A glutamate on a short loop is a landmark of this site on the target, a bacterial DNA-binding transcriptional regulator of the MarR family. Helices and strands flank the loop, and the binder, a 126-residue nanobody (VHH), meets this surface with all three of its complementarity-determining regions (CDRs). Every structure and every change in binding described here is computed by a model, not measured.

Target sequence: MGKRMILPFNLLILKVFHAQKNRVRPAMAEIGLSPGQPKLLTFLALHGECLQKELAAACDIEPATISKLLNLLEENGLIARSDRAGDRRAVAVDLTEKGRRLYENEIRVRIEKINSDALRDFSEAEQQEFERYLRRMYRNLTGMPLD

Starting binder sequence: EVQLVESGGGLVQAGGSLRLFCAASGFISYLGRVAWLRQAPGKRREWVADIRRDGSANYADSVKDRFTISRDNAKNTVSLQMNSLKPEDTAIYFCARVKSGVSSDLLGNEEYYAYWGQGTQVTVSS

Modelled complex:
């Protein structure tokens, strides 16, 4: 008896990921955001001002890519950057009030709607257990806890 | 994980002074915008003061001119100097890290803080 292959499970993950992405990308495009930008704004909104390198690591974004995304966000007045006092090697990134309003009124609202649709007919207990399983799977694959 | 640690609490007579300190550790080593809040027995936690990275500070009316919030960016610490203490200042004092892009008038809402310390007790005897 051979080991059960996870191919159906892996395909299930892929299908769900693509279904979620296919809902999120157009919703973000409606408010002028390109791929990568929503997760940067979301991280800052949830965790506060941080160093650019910390933001890159937390969001799994390469240094050259994050620099370009942040330039565009800054040009649009959604984030501000400044040198850390006494340490010119570190750039701090913070949401502006405009960036926070975009997160609260547009990004969060759209994501919550999509999440609500995806979790239709889940009980509160089922949602909590599903989240716990997803976090365990992440730890199994990466060796690290999520959060 | 980000952790905030308060210190400097204690017992003091009315009219006295205390200095509280807040330090951060974890994957976000940078303190960012920090607030002090306090919770008196039986009351809701209330905002006391906050300080931005550039040093600009805001204060609740009840502590204005008696408390001074400051930061030492080289030591990555924030402190709260509390002078002319009154018995009504008796509370557990928490430092908390403010989320990005939050206007000062929203700091009474606990939703807008990302991380909290464990709290340090300040008791002002009459």
């Amino acid at each position: 008896m051979g080991k059960r292959m996870i191919l159906p499970f892996n395909l299930l993950i892929l299908k769900v990921f693509h279904a979620q992405k296919n809902r999120v990308r157009p919703a973000m495009a409606e408010i002028g955001l390109s791929p990568g930008q929503p997760k940067l704004l979301t991280f800052l909104a949830l965790h506060g001002e941080c160093l650019q390198k910390e933001l890159a690591a937390a969001c799994d974004i390469e240094p050259a890519t994050i620099s370009k995304l942040l330039n565009l966000l800054e040009e649009n007045g959604l984030i501000a950057r400044s040198d850390r006092a006494g340490d010119r090697r570190a750039v701090a990134v913070d949401l502006t009030e405009k960036g926070r309003r975009l997160y609260e009124n547009e990004i969060r609202v759209r994501i919550e709607k999509i999440n609500s649709d995806a979790l239709r007919d889940f009980s509160e207990a089922e949602q909590q257990e599903f989240e716990r399983y997803l976090r365990r799977m992440y730890r199994n694959l990466t060796g690290m806890p999520l959060d | 994980e980000v952790q905030l640690v308060e210190s400097g609490g204690g017992l003091v007579q009315a009219g006295g002074s205390l200095r509280l300190f807040c330090a951060a550790s974890g994957f976000i080593s940078y303190l960012g915008r920090v607030a002090w809040l306090r919770q008196a027995p039986g009351k809701r936690r209330e905002w006391v003061a906050d300080i931005r990275r550039d040093g600009s500070a805001n204060y609740a009316d009840s502590v204005k001119d008696r408390f001074t919030i400051s930061r030492d960016n080289a030591k990555n610490t924030v402190s709260l100097q509390m002078n002319s203490l009154k018995p009504e200042d008796t509370a557990i004092y928490f430092c908390a890290r403010v989320k990005s892009g939050v206007s000062s008038d929203l700091l009474g809402n606990e939703e807008y803080y990302a991380y909290w310390g464990q709290g340090t007790q300040v008791t002002v005897s009459s």

Residues are numbered sequentially along each chain, not by an antibody scheme. Each trial edits the baseline, meaning the best design so far, and is compared with it.

## Trial 1: Gly32Phe

Gly32Phe puts an aromatic ring in CDR1, where the glycine only grazes the target's Glu49. The change is predicted to hurt binding severely, and it is dropped. The variant has no reliable placement on the target, so its contacts cannot be read. The ring may not fit beside the target loop, or CDR1 may need the backbone freedom of glycine.

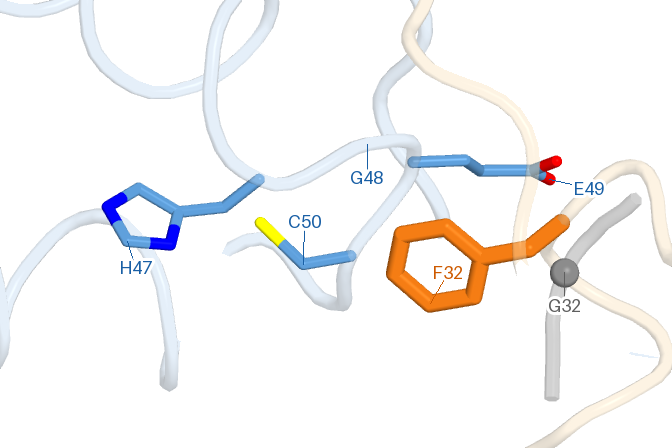
Gly32Phe overlaid on the baseline pose, with the old side chain in gray, the new one in orange and target residues His47 to Cys50 in blue. Only one of the repeated predictions is pictured each time, with dashes for its possible hydrogen bonds; the discussion ignores those that don't recur across predictions.

## Trial 2: Ser100Arg

Ser100Arg replaces a CDR3 serine that nestles against the target's Leu44, Gly48 and Leu95. The serine hydrogen-bonds to the target's Asp94 and the backbone of Leu44 and Glu49, while its own backbone bonds to the target's Arg100. For this variant, predicted binding strength shrinks sharply, and serine stays. No dependable complex emerges, probably because so enclosed a position cannot hold a long, charged side chain.

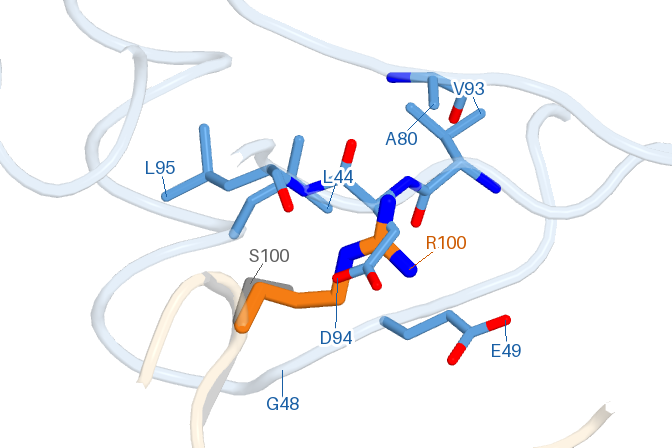
Ser100Arg overlaid on the baseline pose, among target residues including Leu44, Gly48, Asp94 and Leu95.

## Trial 3: Tyr30Arg and Ser100Met

Ser100Met alters the same serine, and Tyr30Arg removes a CDR1 ring that lies against the target's Glu49, Cys50, Leu51, Arg84 and Ala92, with a hydrogen bond to Glu49. The predicted consequence for complex formation is a large loss, so neither edit is kept. The binder's position becomes uncertain. Methionine may crowd its site and arginine may be a poor substitute for the ring, but the two effects cannot be separated.

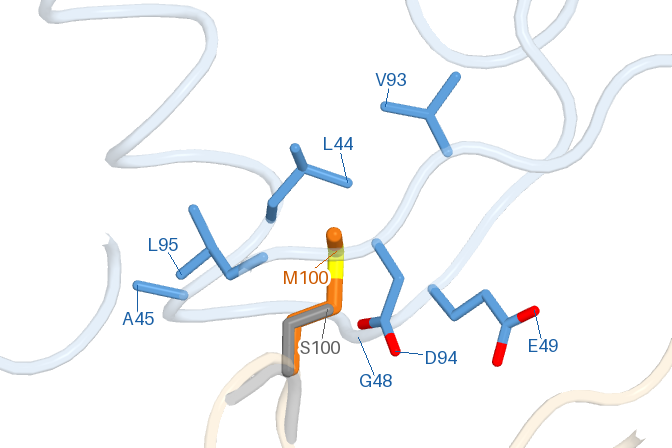
Ser100Met overlaid on the baseline pose, with target residues including Leu44, Ala45, Asp94 and Leu95.

## Trial 4: Ser29Thr and Tyr30Arg

Tyr30Arg now comes with Ser29Thr, which adds a methyl branch to a CDR1 residue whose backbone hydrogen-bonds to the target's Glu54. The modelled hold on the target is far looser, and the starting design remains the baseline. Again there is no trustworthy pose. Suspicion falls on arginine, which gives up the ring and could bring positive charge near the target's Arg84, although neither edit is tested alone.

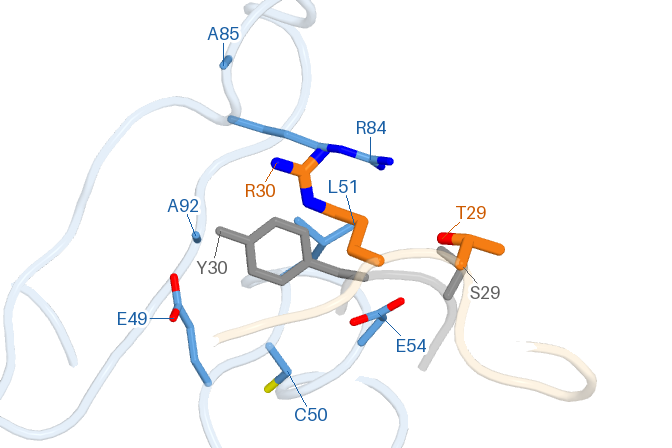
Ser29Thr and Tyr30Arg overlaid on the baseline pose, with target residues including Glu49, Leu51, Glu54 and Arg84.

## Trial 5: Lys99Gln and Glu111Tyr

Lys99Gln and Glu111Tyr each remove a charge from CDR3. Lys99 rests against the target's Ala45, Leu46 and like-charged Arg100. Glu111 forms a salt bridge with the target's Arg108 but also lies near its acidic Glu104. The variant's predicted affinity is higher than the baseline's, and both edits are carried forward.

Gln99 keeps the lysine's packing and hydrogen-bonds to the target's Arg100, while Tyr111 trades the salt bridge for a hydrogen bond to Glu104. The binder's Ser100 also switches its bonding from the target backbone at Leu44 and Glu49 to that at Leu95. Relief of charge repulsion is a plausible cause at either edited position, so neither edit can take sole credit.

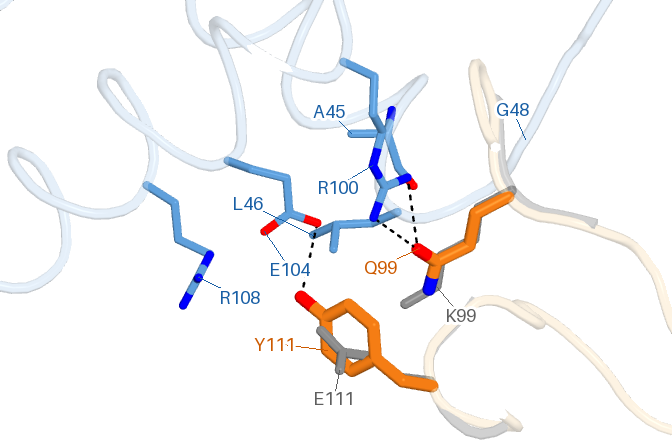
Lys99Gln and Glu111Tyr with target residues including Ala45, Leu46, Arg100, Glu104 and Arg108.

## Trial 6: Tyr30Phe

Tyr30Phe retains the CDR1 ring but removes the hydroxyl that bonds to the target's Glu49. The change is neutral for predicted binding and is not adopted. Phenylalanine still lies against the target's Glu49, Cys50, Leu51 and Ala92, though no longer Arg84, and the binder's Ser100 returns to its earlier backbone partners. The hydroxyl therefore appears dispensable.

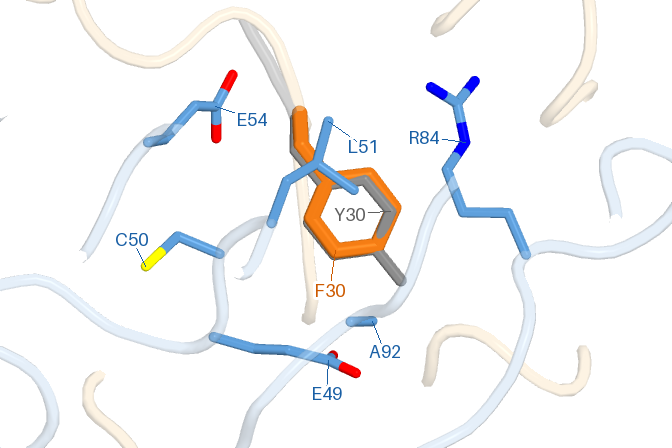
Tyr30Phe with target residues including Glu49, Cys50, Leu51, Arg84 and Ala92.

## Trial 7: Ser29Asn

Ser29Asn places an amide at a CDR1 position that, in this baseline, only brushes the target's Glu54. Predicted binding strength persists at about the same level, and serine is retained. Asparagine makes equally faint contact, which suggests that this side chain contributes little to the interface.

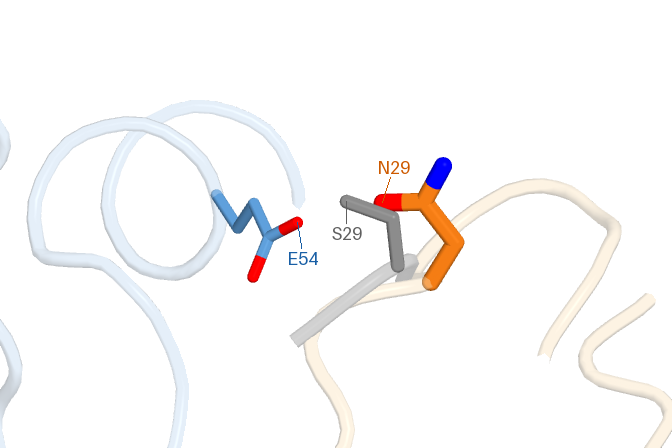
Ser29Asn beside the target's Glu54.

## Trial 8: Tyr30Gln

Tyr30Gln substitutes a flexible polar chain for the ring that covers the target's Glu49 to Leu51, Arg84 and Ala92. The computed result for complex formation is a loss, so tyrosine stays. Glutamine contacts only the target's Leu51. Since phenylalanine is tolerated here, the likely cost is the missing broad aromatic surface.

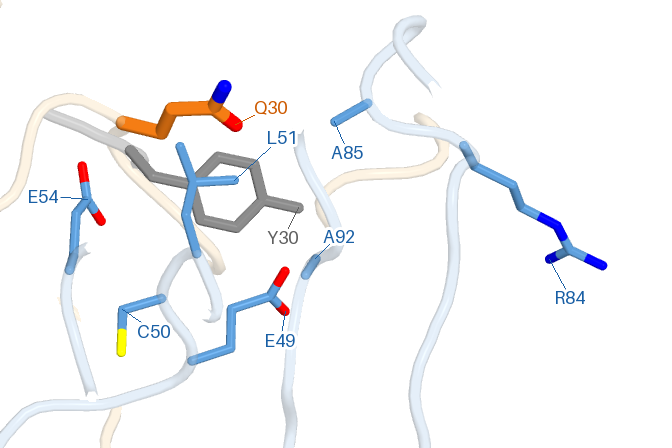
Tyr30Gln with target residues including Glu49, Cys50, Leu51 and Ala92.

## Trial 9: Ser100Gly

Ser100Gly removes the CDR3 side chain that sits among the target's Leu44, Gly48 and Leu95 and hydrogen-bonds to Asp94 and the Leu95 backbone. The binder's predicted hold is tighter, and this variant becomes the baseline.

Gly100 forms backbone-to-backbone hydrogen bonds with the target's Leu44 and Ala45 and preserves the bond to its Arg100. Without a side chain, the loop can probably approach the end of the target helix more closely. A shortage of space would also fit the earlier arginine and methionine variants.

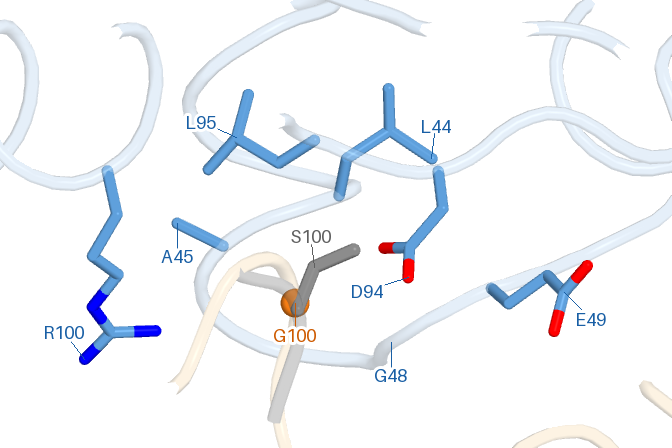
Ser100Gly with target residues including Leu44, Ala45, Asp94, Leu95 and Arg100.

## Trial 10: Glu110Asp

Glu110Asp shortens an acidic CDR3 residue that has no consistent contact with the target. Predicted affinity is about the same as the baseline's, and the edit is set aside. Aspartate likewise finds no steady partner. The neighbouring Tyr111 loses its hydrogen bond to the target's Glu104, hinting that this bond matters little.

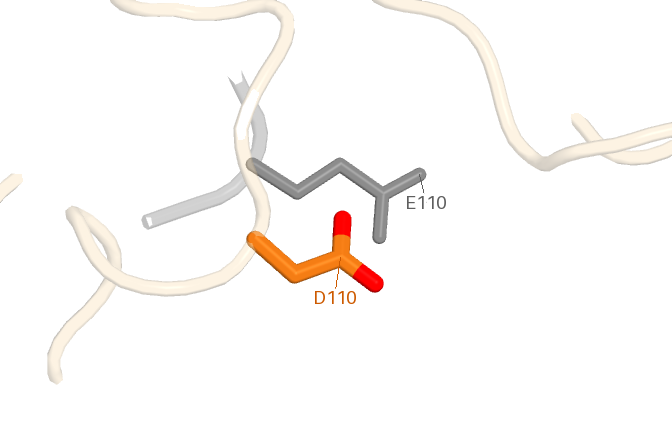
Glu110Asp, with no target residue near enough to be drawn.

## Trial 11: Ser103Pro

Ser103Pro restricts the CDR3 backbone where serine lightly touches the target's Glu97. The change leaves predicted binding essentially unaltered, and the baseline stands. Proline settles against Glu97, but this added contact seems too peripheral to make a difference.

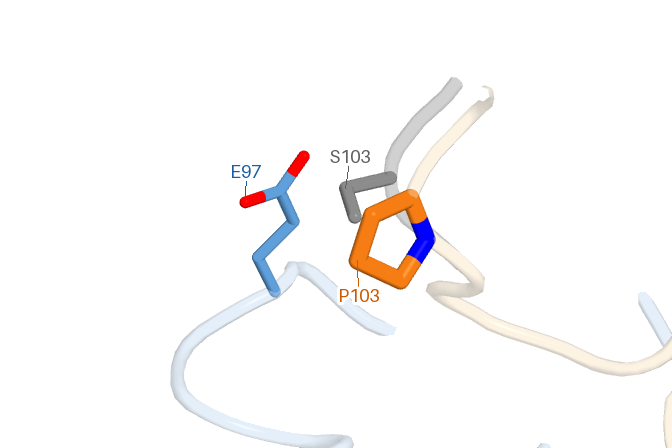
Ser103Pro beside the target's Glu97.

## Trial 12: Arg97Lys

Arg97Lys keeps a positive charge at the base of CDR3, where arginine hydrogen-bonds to the target backbone at His47 and Glu49. Predicted binding strength grows, and the edit joins the baseline.

Lysine retains the bond to the Glu49 backbone, loses the one to His47 and rests against the target's Gly48. In CDR2, the binder's Arg53 loses contact with the target's Ala92. The slimmer lysine may fit the target loop better than a wide guanidinium group, although the contacts alone do not clearly explain the gain.

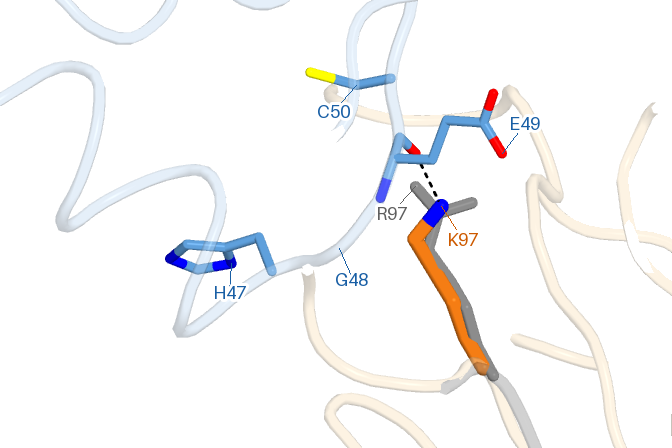
Arg97Lys with the target's His47, Gly48, Glu49 and Cys50.

## Trial 13: Gln99Ile

Gln99Ile puts a branched hydrocarbon in place of the CDR3 amide that lies along the target's Ala45 and Leu46 and hydrogen-bonds to its Arg100. Expected affinity is far lower than the baseline's, so glutamine remains.

Isoleucine contacts only the target's Arg100, with no hydrogen bond. The binder's Gly100 also loses its backbone bonds to the target's Leu44 and Ala45, and the binder's Val102 comes away from Arg100. Lysine and glutamine both lie against the helix, so branching next to the backbone may be what displaces this stretch of CDR3.

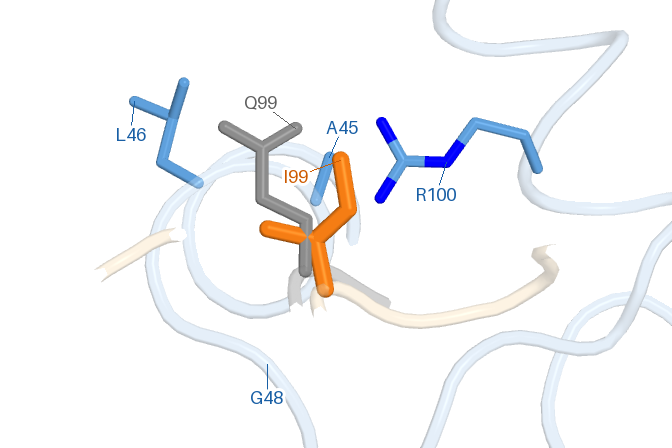
Gln99Ile with the target's Ala45, Leu46, Gly48 and Arg100.

## Trial 14: Ser29Asp

Ser29Asp adds negative charge to CDR1, where the serine's backbone hydrogen-bonds to the target's Glu54 in the current baseline. The modelled hold is neither tighter nor looser, and the edit is not kept. The backbone bond survives despite the like charges, and the binder's Glu1 also comes near the target's Asp147. A contact made through the backbone would explain why both aspartate and asparagine are tolerated.

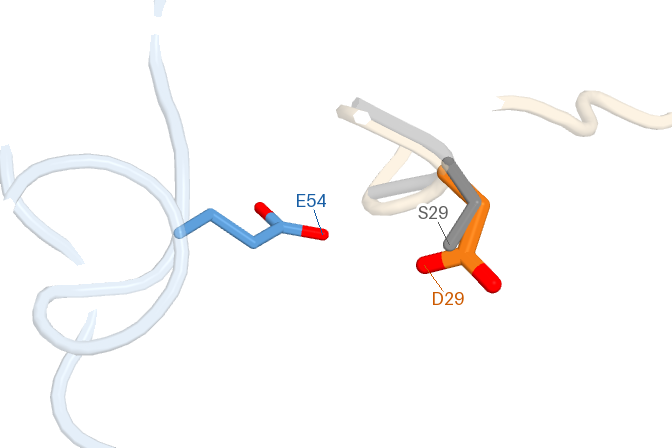
Ser29Asp beside the target's Glu54.

## Trial 15: Gly100Asp

Gly100Asp introduces a short acidic side chain where the CDR3 backbone bonds to the target's Leu44, Ala45 and Arg100. The change greatly hurts predicted binding, and glycine stays. The variant cannot be placed on the target with confidence. Aspartate probably obstructs the close approach and brings negative charge up to backbone carbonyl oxygens, consistent with a site that accepts serine but prefers glycine.

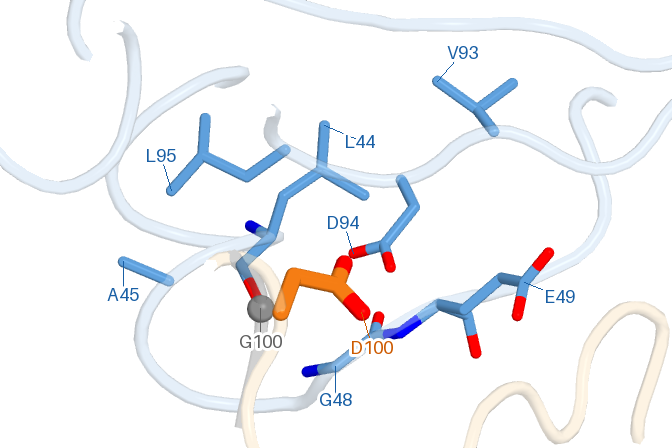
Gly100Asp overlaid on the baseline pose, with target residues including Leu44, Ala45, Glu49 and Asp94.

## Trial 16: Arg33Phe

Arg33Phe exchanges a charge for an aromatic ring at a CDR1 position in marginal contact with the target's Glu49. Predicted binding strength holds steady, and the baseline is unchanged. Phenylalanine also only skims Glu49. In CDR3, Gln99 shifts its packing from the target's Leu46 to Arg100, and the Gly101 backbone gains a hydrogen bond to the target's Asp94. The charge at binder position 33 appears unnecessary.

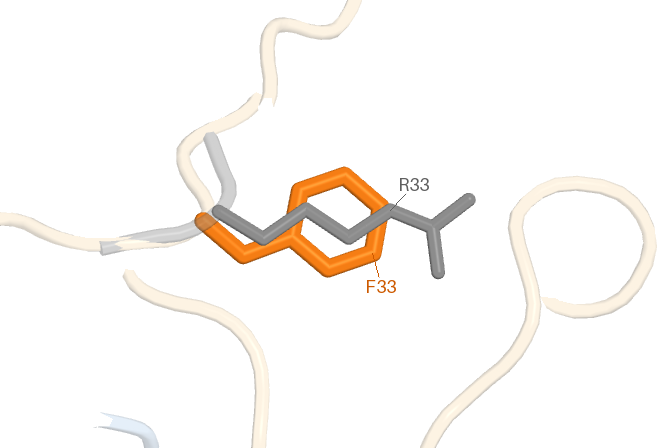
Arg33Phe, with no target residue close enough to appear.

## Trial 17: Ser103Gly and Tyr111Asp

Ser103Gly and Tyr111Asp alter two lightly engaged CDR3 residues. Ser103 grazes the target's Glu97, and Tyr111 now only brushes its Arg100, Glu104 and Arg108. The pair makes no appreciable difference to predicted complex formation and is not carried forward. Gly103 stays in faint contact with Glu97, while Asp111 has no stable partner. Both positions seem to lie at the fringe of this interface.

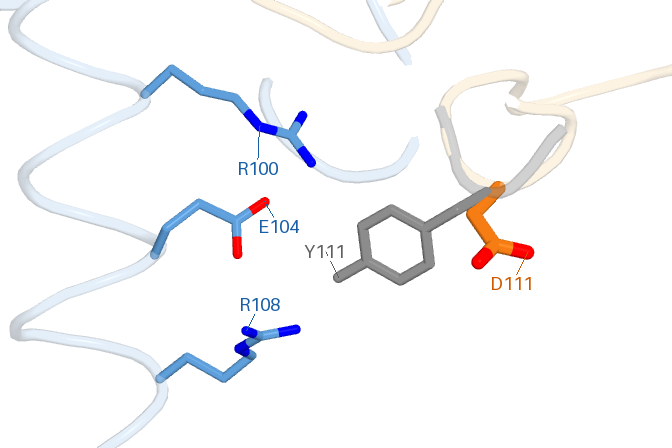
Tyr111Asp with the target's Arg100, Glu104 and Arg108.

## Trial 18: Arg33Tyr

Arg33Tyr gives a phenolic ring to the CDR1 position where arginine scarcely reaches the target's Glu49. Computed affinity is about equal to the baseline's, and arginine is retained. Tyrosine touches Glu49 just as lightly. The binder's Phe27 gains contact with the target's Ala58, and its Gly101 backbone bonds to the target's Asp94. As with phenylalanine, position 33 is probably too loosely engaged to matter, and the added contacts bring no evident benefit.

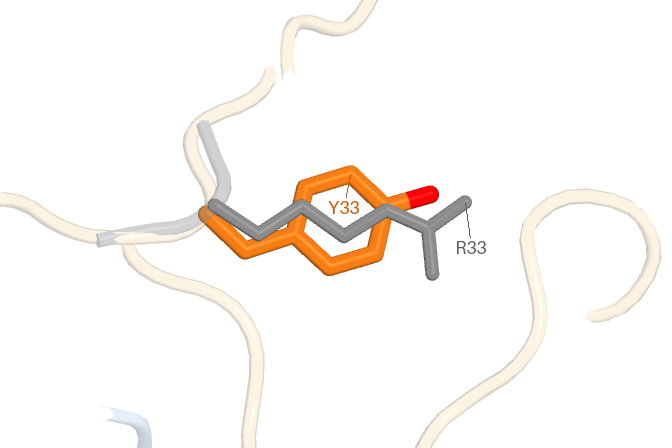
Arg33Tyr, with no target residue within drawing range.

## The final design and what the target favors

The best design overall is the one from trial 12, which carries Arg97Lys, Lys99Gln, Ser100Gly and Glu111Tyr, all in CDR3. Its predicted binding is far better than that of the starting design, and its interface is modelled with confidence.

Final binder sequence: EVQLVESGGGLVQAGGSLRLFCAASGFISYLGRVAWLRQAPGKRREWVADIRRDGSANYADSVKDRFTISRDNAKNTVSLQMNSLKPEDTAIYFCAKVQGGVSSDLLGNEYYYAYWGQGTQVTVSS

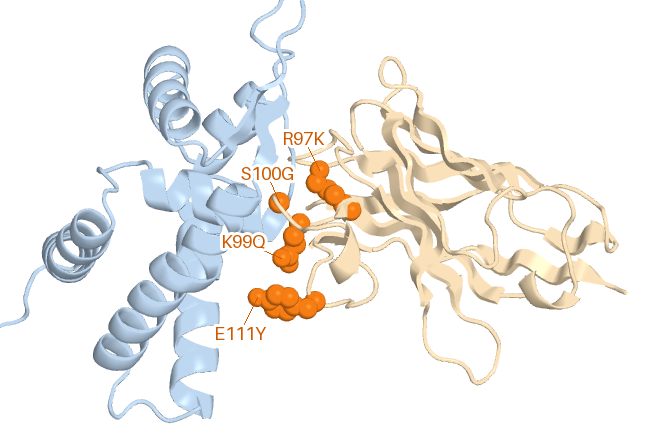
The whole final complex, with the target in pale blue, the binder in pale orange and the side chains that differ from the start as orange spheres.

The predictions favor a CDR3 that brings its backbone directly against the target. Glycine is the best residue tried at binder position 100, where it bonds to the backbone of the target's Leu44 and Ala45, while the adjacent Gly101 pairs with the target's Leu95. Lysine is preferred to arginine at binder position 97, facing the target's Gly48 and Glu49. At position 99, glutamine offers a neutral, flexible chain that lies along the helix and bonds to the target's Arg100, although its advantage over lysine is seen only alongside Glu111Tyr.

In CDR1, the predictions favor an aromatic ring at position 30, either tyrosine or phenylalanine, over the target's Glu49 to Leu51 and Ala92. Other binder contacts are present but untested: Phe27 and Ile28 meet the target's Phe43, Arg53 forms a salt bridge with its Glu49, Val102 and Tyr112 lie against its Arg100, and Ala114 and Tyr115 contact its His47.

The predictions argue against bulky or charged side chains at binder position 100, isoleucine at 99, phenylalanine at 32 and loss of the ring at 30. Positions 29, 33, 103 and 110, and 111 in the final background, accept alternatives with little change in predicted binding.